# A nanobody against a Mesorhizobium primase/polymerase

The target is the bifunctional DNA primase/polymerase of an unclassified Mesorhizobium.

Target sequence: MMNMLDGALLLATEHKFRVLPVKPPAWGGPSIGKVPLIKDWVRLATTNADQIEKWWSQWPDANIGIATGKESGIFVLDVDVATGGLESAQQLFRQSAWPKVPIVRTGSGGLHFYFGYDGSFPLRNSASELAPGLDVRCEGGYVVAPPSLHASGTRYEWTN

Starting nanobody, numbered sequentially along the chain: QVQLQESGGGLVQAGGSLRLSCAASGITISNYVLAWYRQTPGKQRERIAIIFRSGYTRYVDSVKGRFTISRDDAKNTMYLQMNSLIPEDTAVYYCNLFQYLLPPNEEFWGRGTQVTVSS

This is the structural model for those sequences.
């Protein structure tokens, strides 16, 4: 059985993703459980296992964020169902199958597509600039990663 | 069919050492997070050591510095080196293989091997 600390360590040590602790939905508050628990998280997100162990010792139930951008080596296409993202994604990829990349099903029923990114071109966070309901998470952004818990009670899960 | 076979348990005097092995068949261990658990009668299993595919390891405080988890991909086998054993280490030890990144999650358990540490 994989707890949150194990998930964070796996992402940081095996995938070299910079991780950060994120407030779980059970703690309440205005942001539906998607608030980083540390200040200056863009800079302080890390692959360092000792720091990750300290964070999850303090907050055992914290959700797991991945800081997107070149230091994690990825950008994420965030497909938001509530704002038409699934239809937009289907139109974007309609002449081919889904991209052969890691895909997360989000707790809200959307999708995260993880693409490689080396920083050879600038890519910033954007909301619906590509198409309705399609957000790009890259430099200065993060995504919630499995096995994190969504406010709906559903977990984020790898689909592939 | 997947099978995990622990070996290397037995009776040992306090201060002694044992090396447990978990030989896998029907799967390739390099694809899994590997762990050792132990259980005393009437208590829940406790994970005491874990090794990730990256080689990063974690231990519970009660065994840290005395036990070492490792794996040998060529032999499809993982190990637990147990040094400076104390009577409180007496338990049934189980190997565990787990993969959570691919649905459905796969988890496999060995049958267990008894370790008894006498004073």

All structures and changes in binding described here come from computation, not from experiment.

## CDR2 and CDR3 against the target

The first round changes the binder's arginine 53 to glycine in CDR2 and tyrosine 100 to serine in CDR3. By the model, this variant is more likely to bind, and it becomes the running best. Gly53 keeps a backbone hydrogen bond to target Glu14 but gives up the arginine's salt bridge and packing there. Tyr100 lies against target Met2, Gly7, Leu10, Pro146 and Pro147, whereas Ser100 reaches only Leu10. These losses do not explain the gain, and neither replacement can be credited alone.

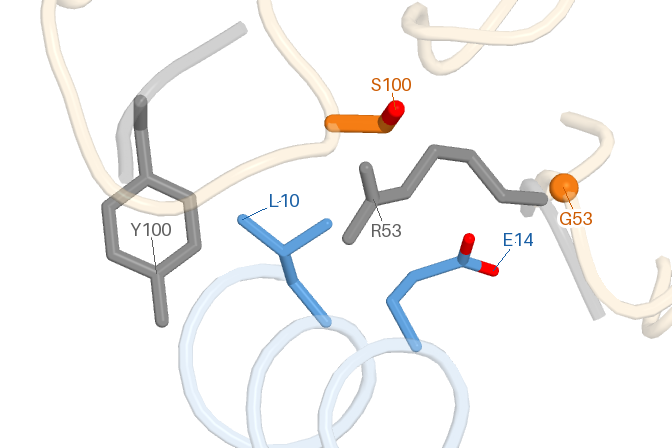
Tyrosine 100 to serine and arginine 53 to glycine, with the old binder laid onto the new pose, old side chains gray, new ones orange, and target Leu10 and Glu14 blue. Dashes in these pictures mark polar contacts in a single prediction; the text counts only contacts that most of the models share.

Round two changes proline 103 to phenylalanine in CDR3. The predicted chance of binding holds about level, so the running best stands. Pro103 rests on target Trp158 and Asn160, while the larger phenylalanine only grazes Asn160, a loss with no evident cost.

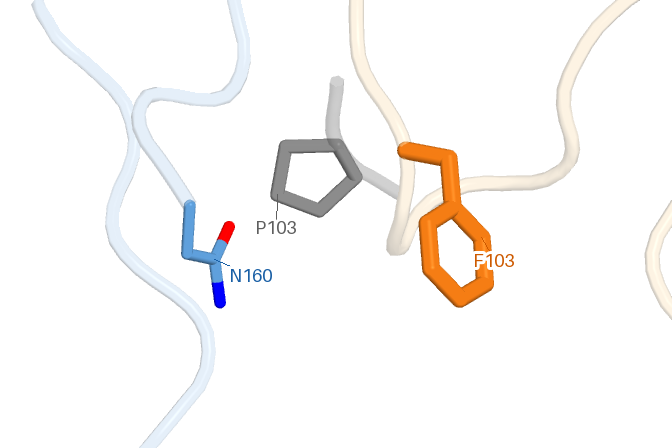
Proline 103 to phenylalanine near target Asn160, with the old binder laid onto the new pose.

## CDR2 and the target's N-terminal helix

Round three combines phenylalanine 52 to asparagine, tyrosine 56 to valine and proline 104 to leucine. The model finds this variant far less likely to bind, and it is dropped. In the running best, Phe52 covers target Leu9 and Leu10, and Tyr56 meets target Leu9 and Ala49 while hydrogen bonding to Glu53. Binder Pro104 has no steady partner. The variant cannot be placed reliably, so its contacts are unknown, though losing both rings may leave the helix's leucines poorly covered.

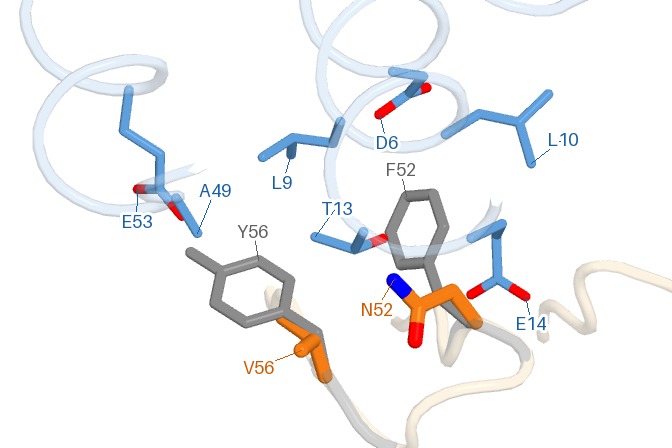
Phenylalanine 52 to asparagine and tyrosine 56 to valine, laid onto the earlier pose beside target Leu9, Leu10, Ala49 and Glu53.

In round four, phenylalanine 52 to valine accompanies leucine 102 to glycine. Binding is far less likely, by the model, and neither is kept. No dependable pose emerges. The pair shortens the side chain over target Leu9 and Leu10 and removes the CDR3 leucine that lies against target His15 and Trp158. Either loss could be responsible.

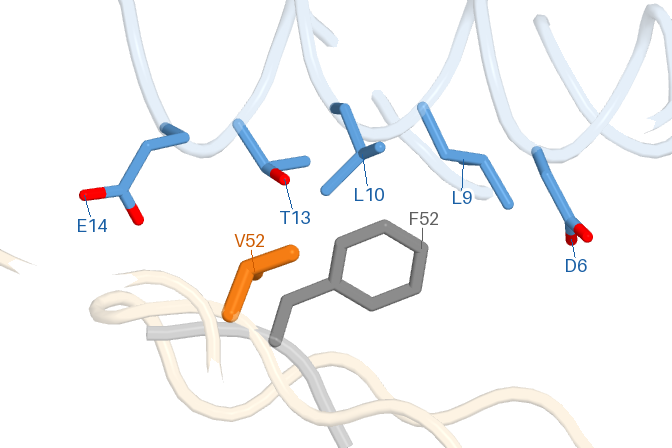
Phenylalanine 52 to valine beside target Asp6, Leu9, Leu10, Thr13 and Glu14.

Round five makes a single replacement, phenylalanine 52 to tryptophan. The result is predicted to be far less likely to bind, and Phe52 stays. Here the damage belongs to one position. The larger indole may not fit where the phenyl ring meets target Leu9 and Leu10, but without a trustworthy pose, crowding remains an inference.

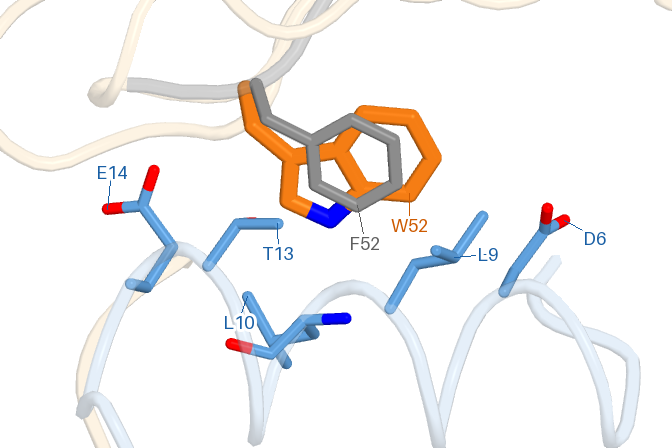
Phenylalanine 52 to tryptophan beside target Leu9, Leu10 and their helical neighbours.

Round six pairs arginine 58 to lysine with serine 100 to glycine. The modelled likelihood of binding scarcely moves, and the running best is unchanged. Arg58 lies along target Leu5, Leu9 and Glu53 and forms salt bridges with Asp6 and Glu53. Lysine retains the Asp6 bridge and the Leu9 contact, which may be enough. Gly100 only brushes target Met2 and Leu10, suggesting that the serine's packing on Leu10 adds little.

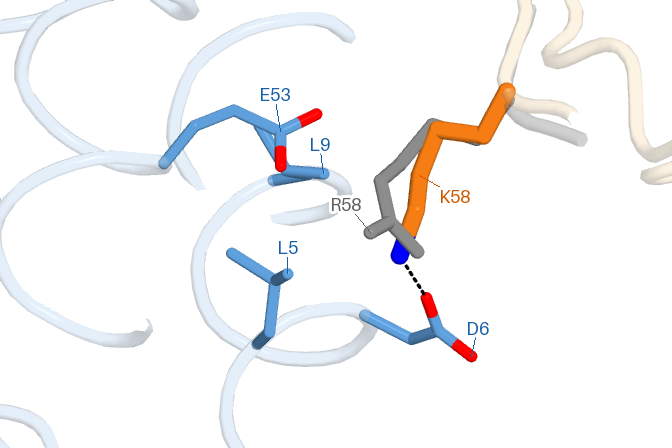
Arginine 58 to lysine among target Leu5, Asp6, Leu9 and Glu53.

Round seven brings phenylalanine 52 to glycine and glycine 53 to aspartate. By the model, the variant is about as likely to bind as the running best, which stays. Gly52 leaves target Leu9 and Leu10 and only skims Glu14, while Asp53 preserves the backbone hydrogen bond to Glu14. Binder Ser54 loses target Thr13, but binder Val33 now meets Leu10, and Ser100 gains a hydrogen bond to target His15. These new contacts may compensate for the missing ring, which is dispensable in this combination.

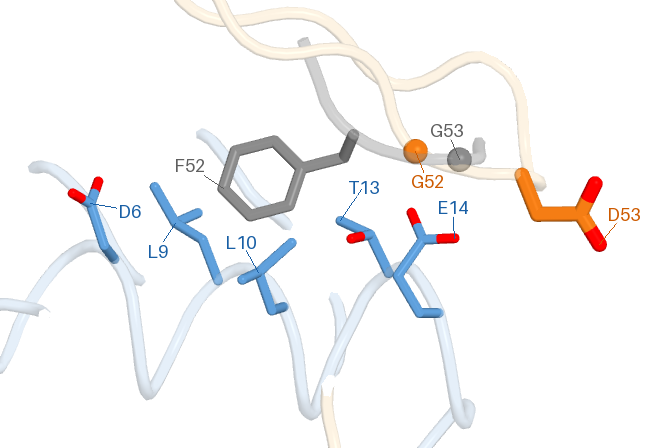
Phenylalanine 52 to glycine and glycine 53 to aspartate beside target Leu9, Leu10, Thr13 and Glu14.

Round eight changes phenylalanine 52 to tyrosine and proline 104 to glycine. The model sees no real difference in the chance of binding, and neither is adopted. Tyr52 keeps the packing on target Leu9 and Leu10 and extends to Glu14, so the site appears to have room for an added hydroxyl. Gly104 makes only a glancing contact with target Asn160, where proline has no steady one.

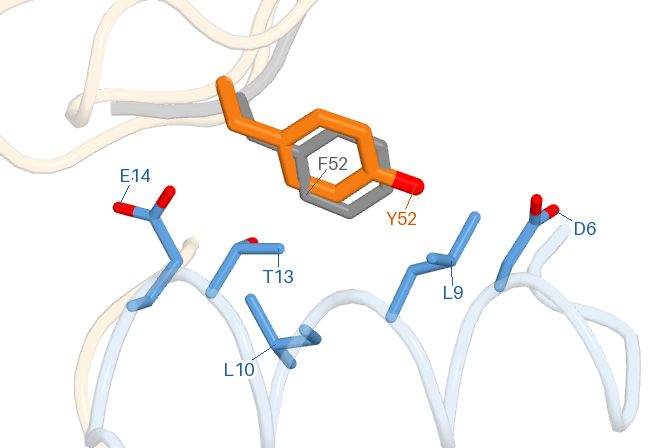
Phenylalanine 52 to tyrosine beside target Leu9, Leu10 and Glu14.

## CDR3 and the surface around target His15 and Trp158

Round nine joins proline 103 to phenylalanine with glutamate 107 to valine. Binding is predicted to be about equally likely, leaving the running best in place. Phe103 again trades the proline's packing on target Trp158 and Asn160 for a light touch on Asn160. Val107 loses the glutamate's marginal contact with target Met1, which seems to matter little.

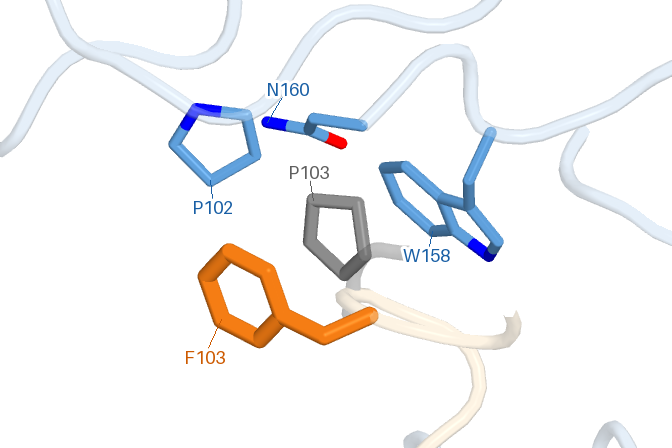
Proline 103 to phenylalanine near target Pro102, Trp158 and Asn160.

Round ten introduces serine 54 to alanine, leucine 102 to phenylalanine and glutamate 107 to isoleucine. This variant is less likely to bind, by the model, and is set aside. In the running best, Ser54 touches target Thr13 and makes a backbone hydrogen bond to Glu14, Leu102 sits against target His15 and Trp158, and Glu107 just reaches target Met1. The variant's position on the target is uncertain. A rigid ring may suit the leucine's site poorly, but the effects cannot be separated.

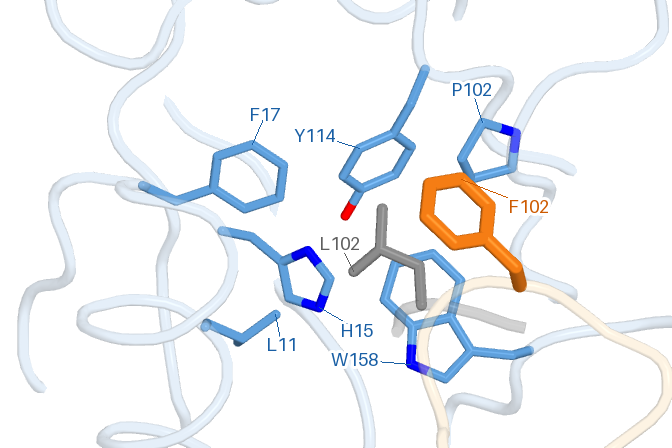
Leucine 102 to phenylalanine among target Leu11, His15, Phe17, Pro102, Tyr114 and Trp158.

Round eleven combines glycine 53 to arginine, leucine 101 to tyrosine and asparagine 105 to arginine. The model rates this design more likely to bind, and all three enter the running best. Where Leu101 contacts only target His15, Tyr101 nestles among Met2, Gly7, Leu10, Leu11 and Trp158. It also makes a backbone hydrogen bond to His15 and a hydrogen bond to the backbone of target Pro146. It thus covers much of the surface that binder Tyr100 occupies in the starting design.

The restored Arg53 regains its packing and salt bridge with target Glu14, and Arg105 lightly touches target Trp158, where asparagine has no steady contact. Binder Val33 gains target Leu10 and Glu14, while Ser54 loses target Thr13. The tyrosine changes the contacts most, but the gain belongs to the set.

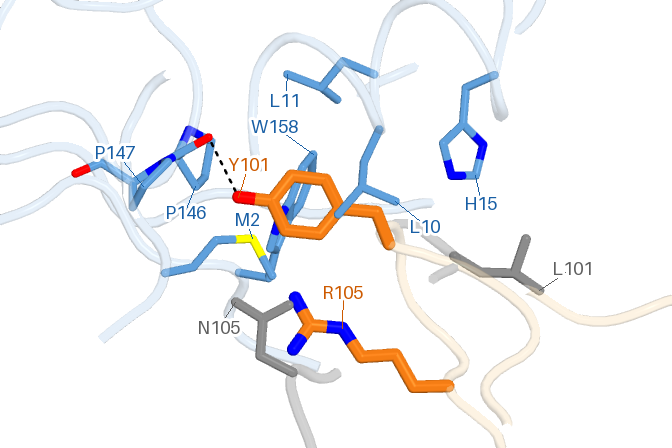
Leucine 101 to tyrosine and asparagine 105 to arginine near target Met2, Leu10, Leu11, His15, Pro146 and Trp158.

## The acidic patch at target Asp50 and Glu53

Round twelve changes tyrosine 56 to arginine in CDR2. Binding becomes more likely, by the model, and Arg56 is carried forward. Tyrosine contacts target Leu9 and Ala49 and hydrogen bonds to Glu53. Arginine gives up Leu9, keeps Ala49 and forms salt bridges with both Asp50 and Glu53, while binder Arg58 loses its own bridge to Glu53. These acidic residues lie about a helical turn apart, so a long, positive side chain probably complements them better than a neutral hydroxyl does.

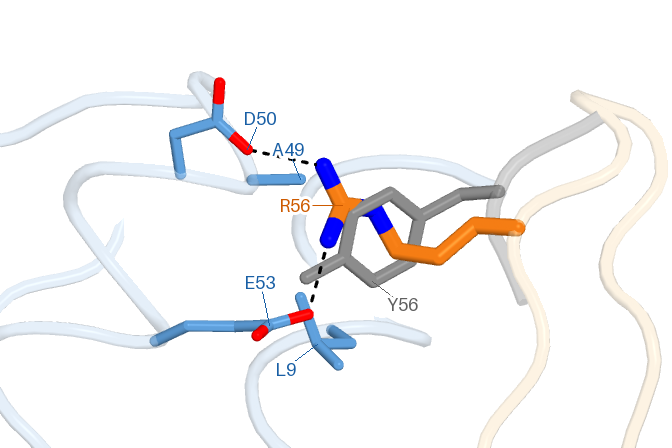
Tyrosine 56 to arginine beside target Leu9, Ala49, Asp50 and Glu53.

## CDR3 and the arginines of CDR2

Round thirteen changes tyrosine 101 to phenylalanine. The model makes this design less likely to bind, so Tyr101 remains. Phenylalanine still lies against target Leu10 and Leu11, touches Gly7, and has backbone hydrogen bonds to His15 and Trp158. It lacks the tyrosine's bond to the Pro146 backbone and its packing on Met2 and Trp158. Since the side chains differ only by a hydroxyl, that group probably anchors the ring within this largely nonpolar site.

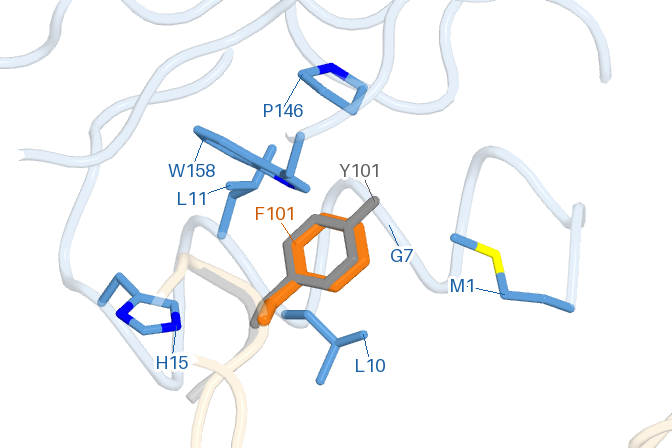
Tyrosine 101 to phenylalanine among target Gly7, Leu10, Leu11, His15, Pro146 and Trp158.

Round fourteen brings arginine 53 to leucine, proline 103 to tryptophan and arginine 105 to lysine. The predicted likelihood of binding falls steeply, and none is retained. In the running best, Arg53 pairs with target Glu14, Pro103 fits against target Pro102, Trp158 and Asn160, and Arg105 lies on Trp158. Leucine cannot form the salt bridge, and tryptophan may crowd the proline's site. With no reliable structure for the variant complex, the cause stays open.

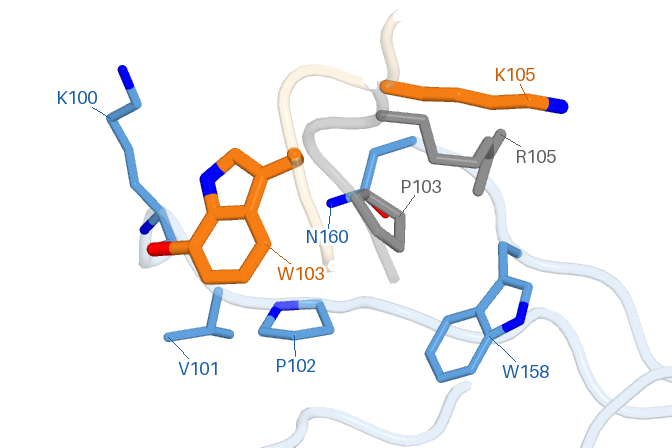
Proline 103 to tryptophan and arginine 105 to lysine near target Pro102, Trp158 and Asn160.

Round fifteen pairs arginine 58 to leucine with tyrosine 101 to arginine. By the model, the variant is far less likely to bind, and the running best stands. Leu58 preserves the packing on target Leu5 and Leu9 but loses the Asp6 salt bridge. Arg101 abandons the tyrosine's network and merely brushes target His15, although binder Ser100 gains a backbone hydrogen bond to that histidine. A charged group probably suits the tyrosine's site poorly, but the lost bridge may also contribute.

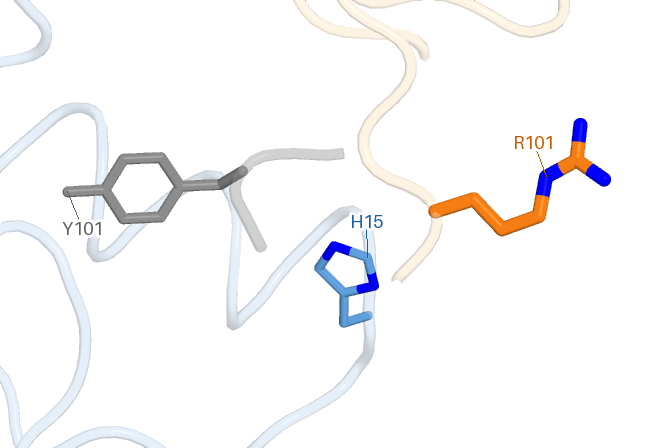
Tyrosine 101 to arginine near target His15, with the old binder laid onto the new pose.

## The whole interface

The best design overall comes from round twelve and is far more likely to bind than the start, by the model, with moderate confidence in its predicted interface. It carries tyrosine 56 to arginine, tyrosine 100 to serine, leucine 101 to tyrosine and asparagine 105 to arginine, with the original Arg53 restored.

Final sequence: QVQLQESGGGLVQAGGSLRLSCAASGITISNYVLAWYRQTPGKQRERIAIIFRSGRTRYVDSVKGRFTISRDDAKNTMYLQMNSLIPEDTAVYYCNLFQSYLPPREEFWGRGTQVTVSS

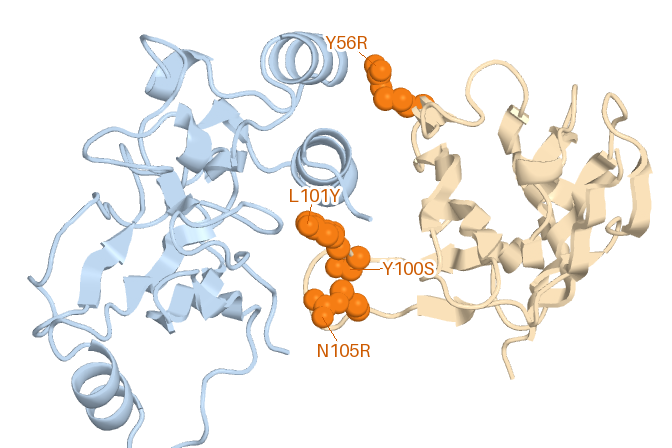
The whole final complex, with the target pale blue, the binder pale orange and side chains that differ from the start as orange spheres.

The predictions favor a binder that covers the target's nonpolar surface from Leu9 and Leu10 across to Trp158 and meets the nearby acidic residues with positive charge. The clearest preferences, each isolated by a single replacement, are tyrosine at binder position 101, offering both a ring and a hydrogen bond to target Pro146, and arginine at 56, facing target Asp50 and Glu53.

Around these, binder Val33, Phe52 and Phe98 cover target Leu10, while binder Leu102, Pro103 and Arg105 gather on target Trp158. Binder Arg47 and Arg58 pair with target Asp6, and binder Arg53 with target Glu14. In the combinations tried, lysine serves at 58, glycine or aspartate can keep the backbone bond at 53, and a small residue suffices at 100. Position 52 accepts phenylalanine or tyrosine, and even glycine alongside Asp53.

The predictions disfavor tryptophan at binder position 52 and loss of the hydroxyl at 101. Less certainly, because these replacements come in groups, they argue against asparagine or valine at 52, leucine at 53 or 58, valine at 56, arginine at 101, glycine or phenylalanine at 102, and tryptophan at 103.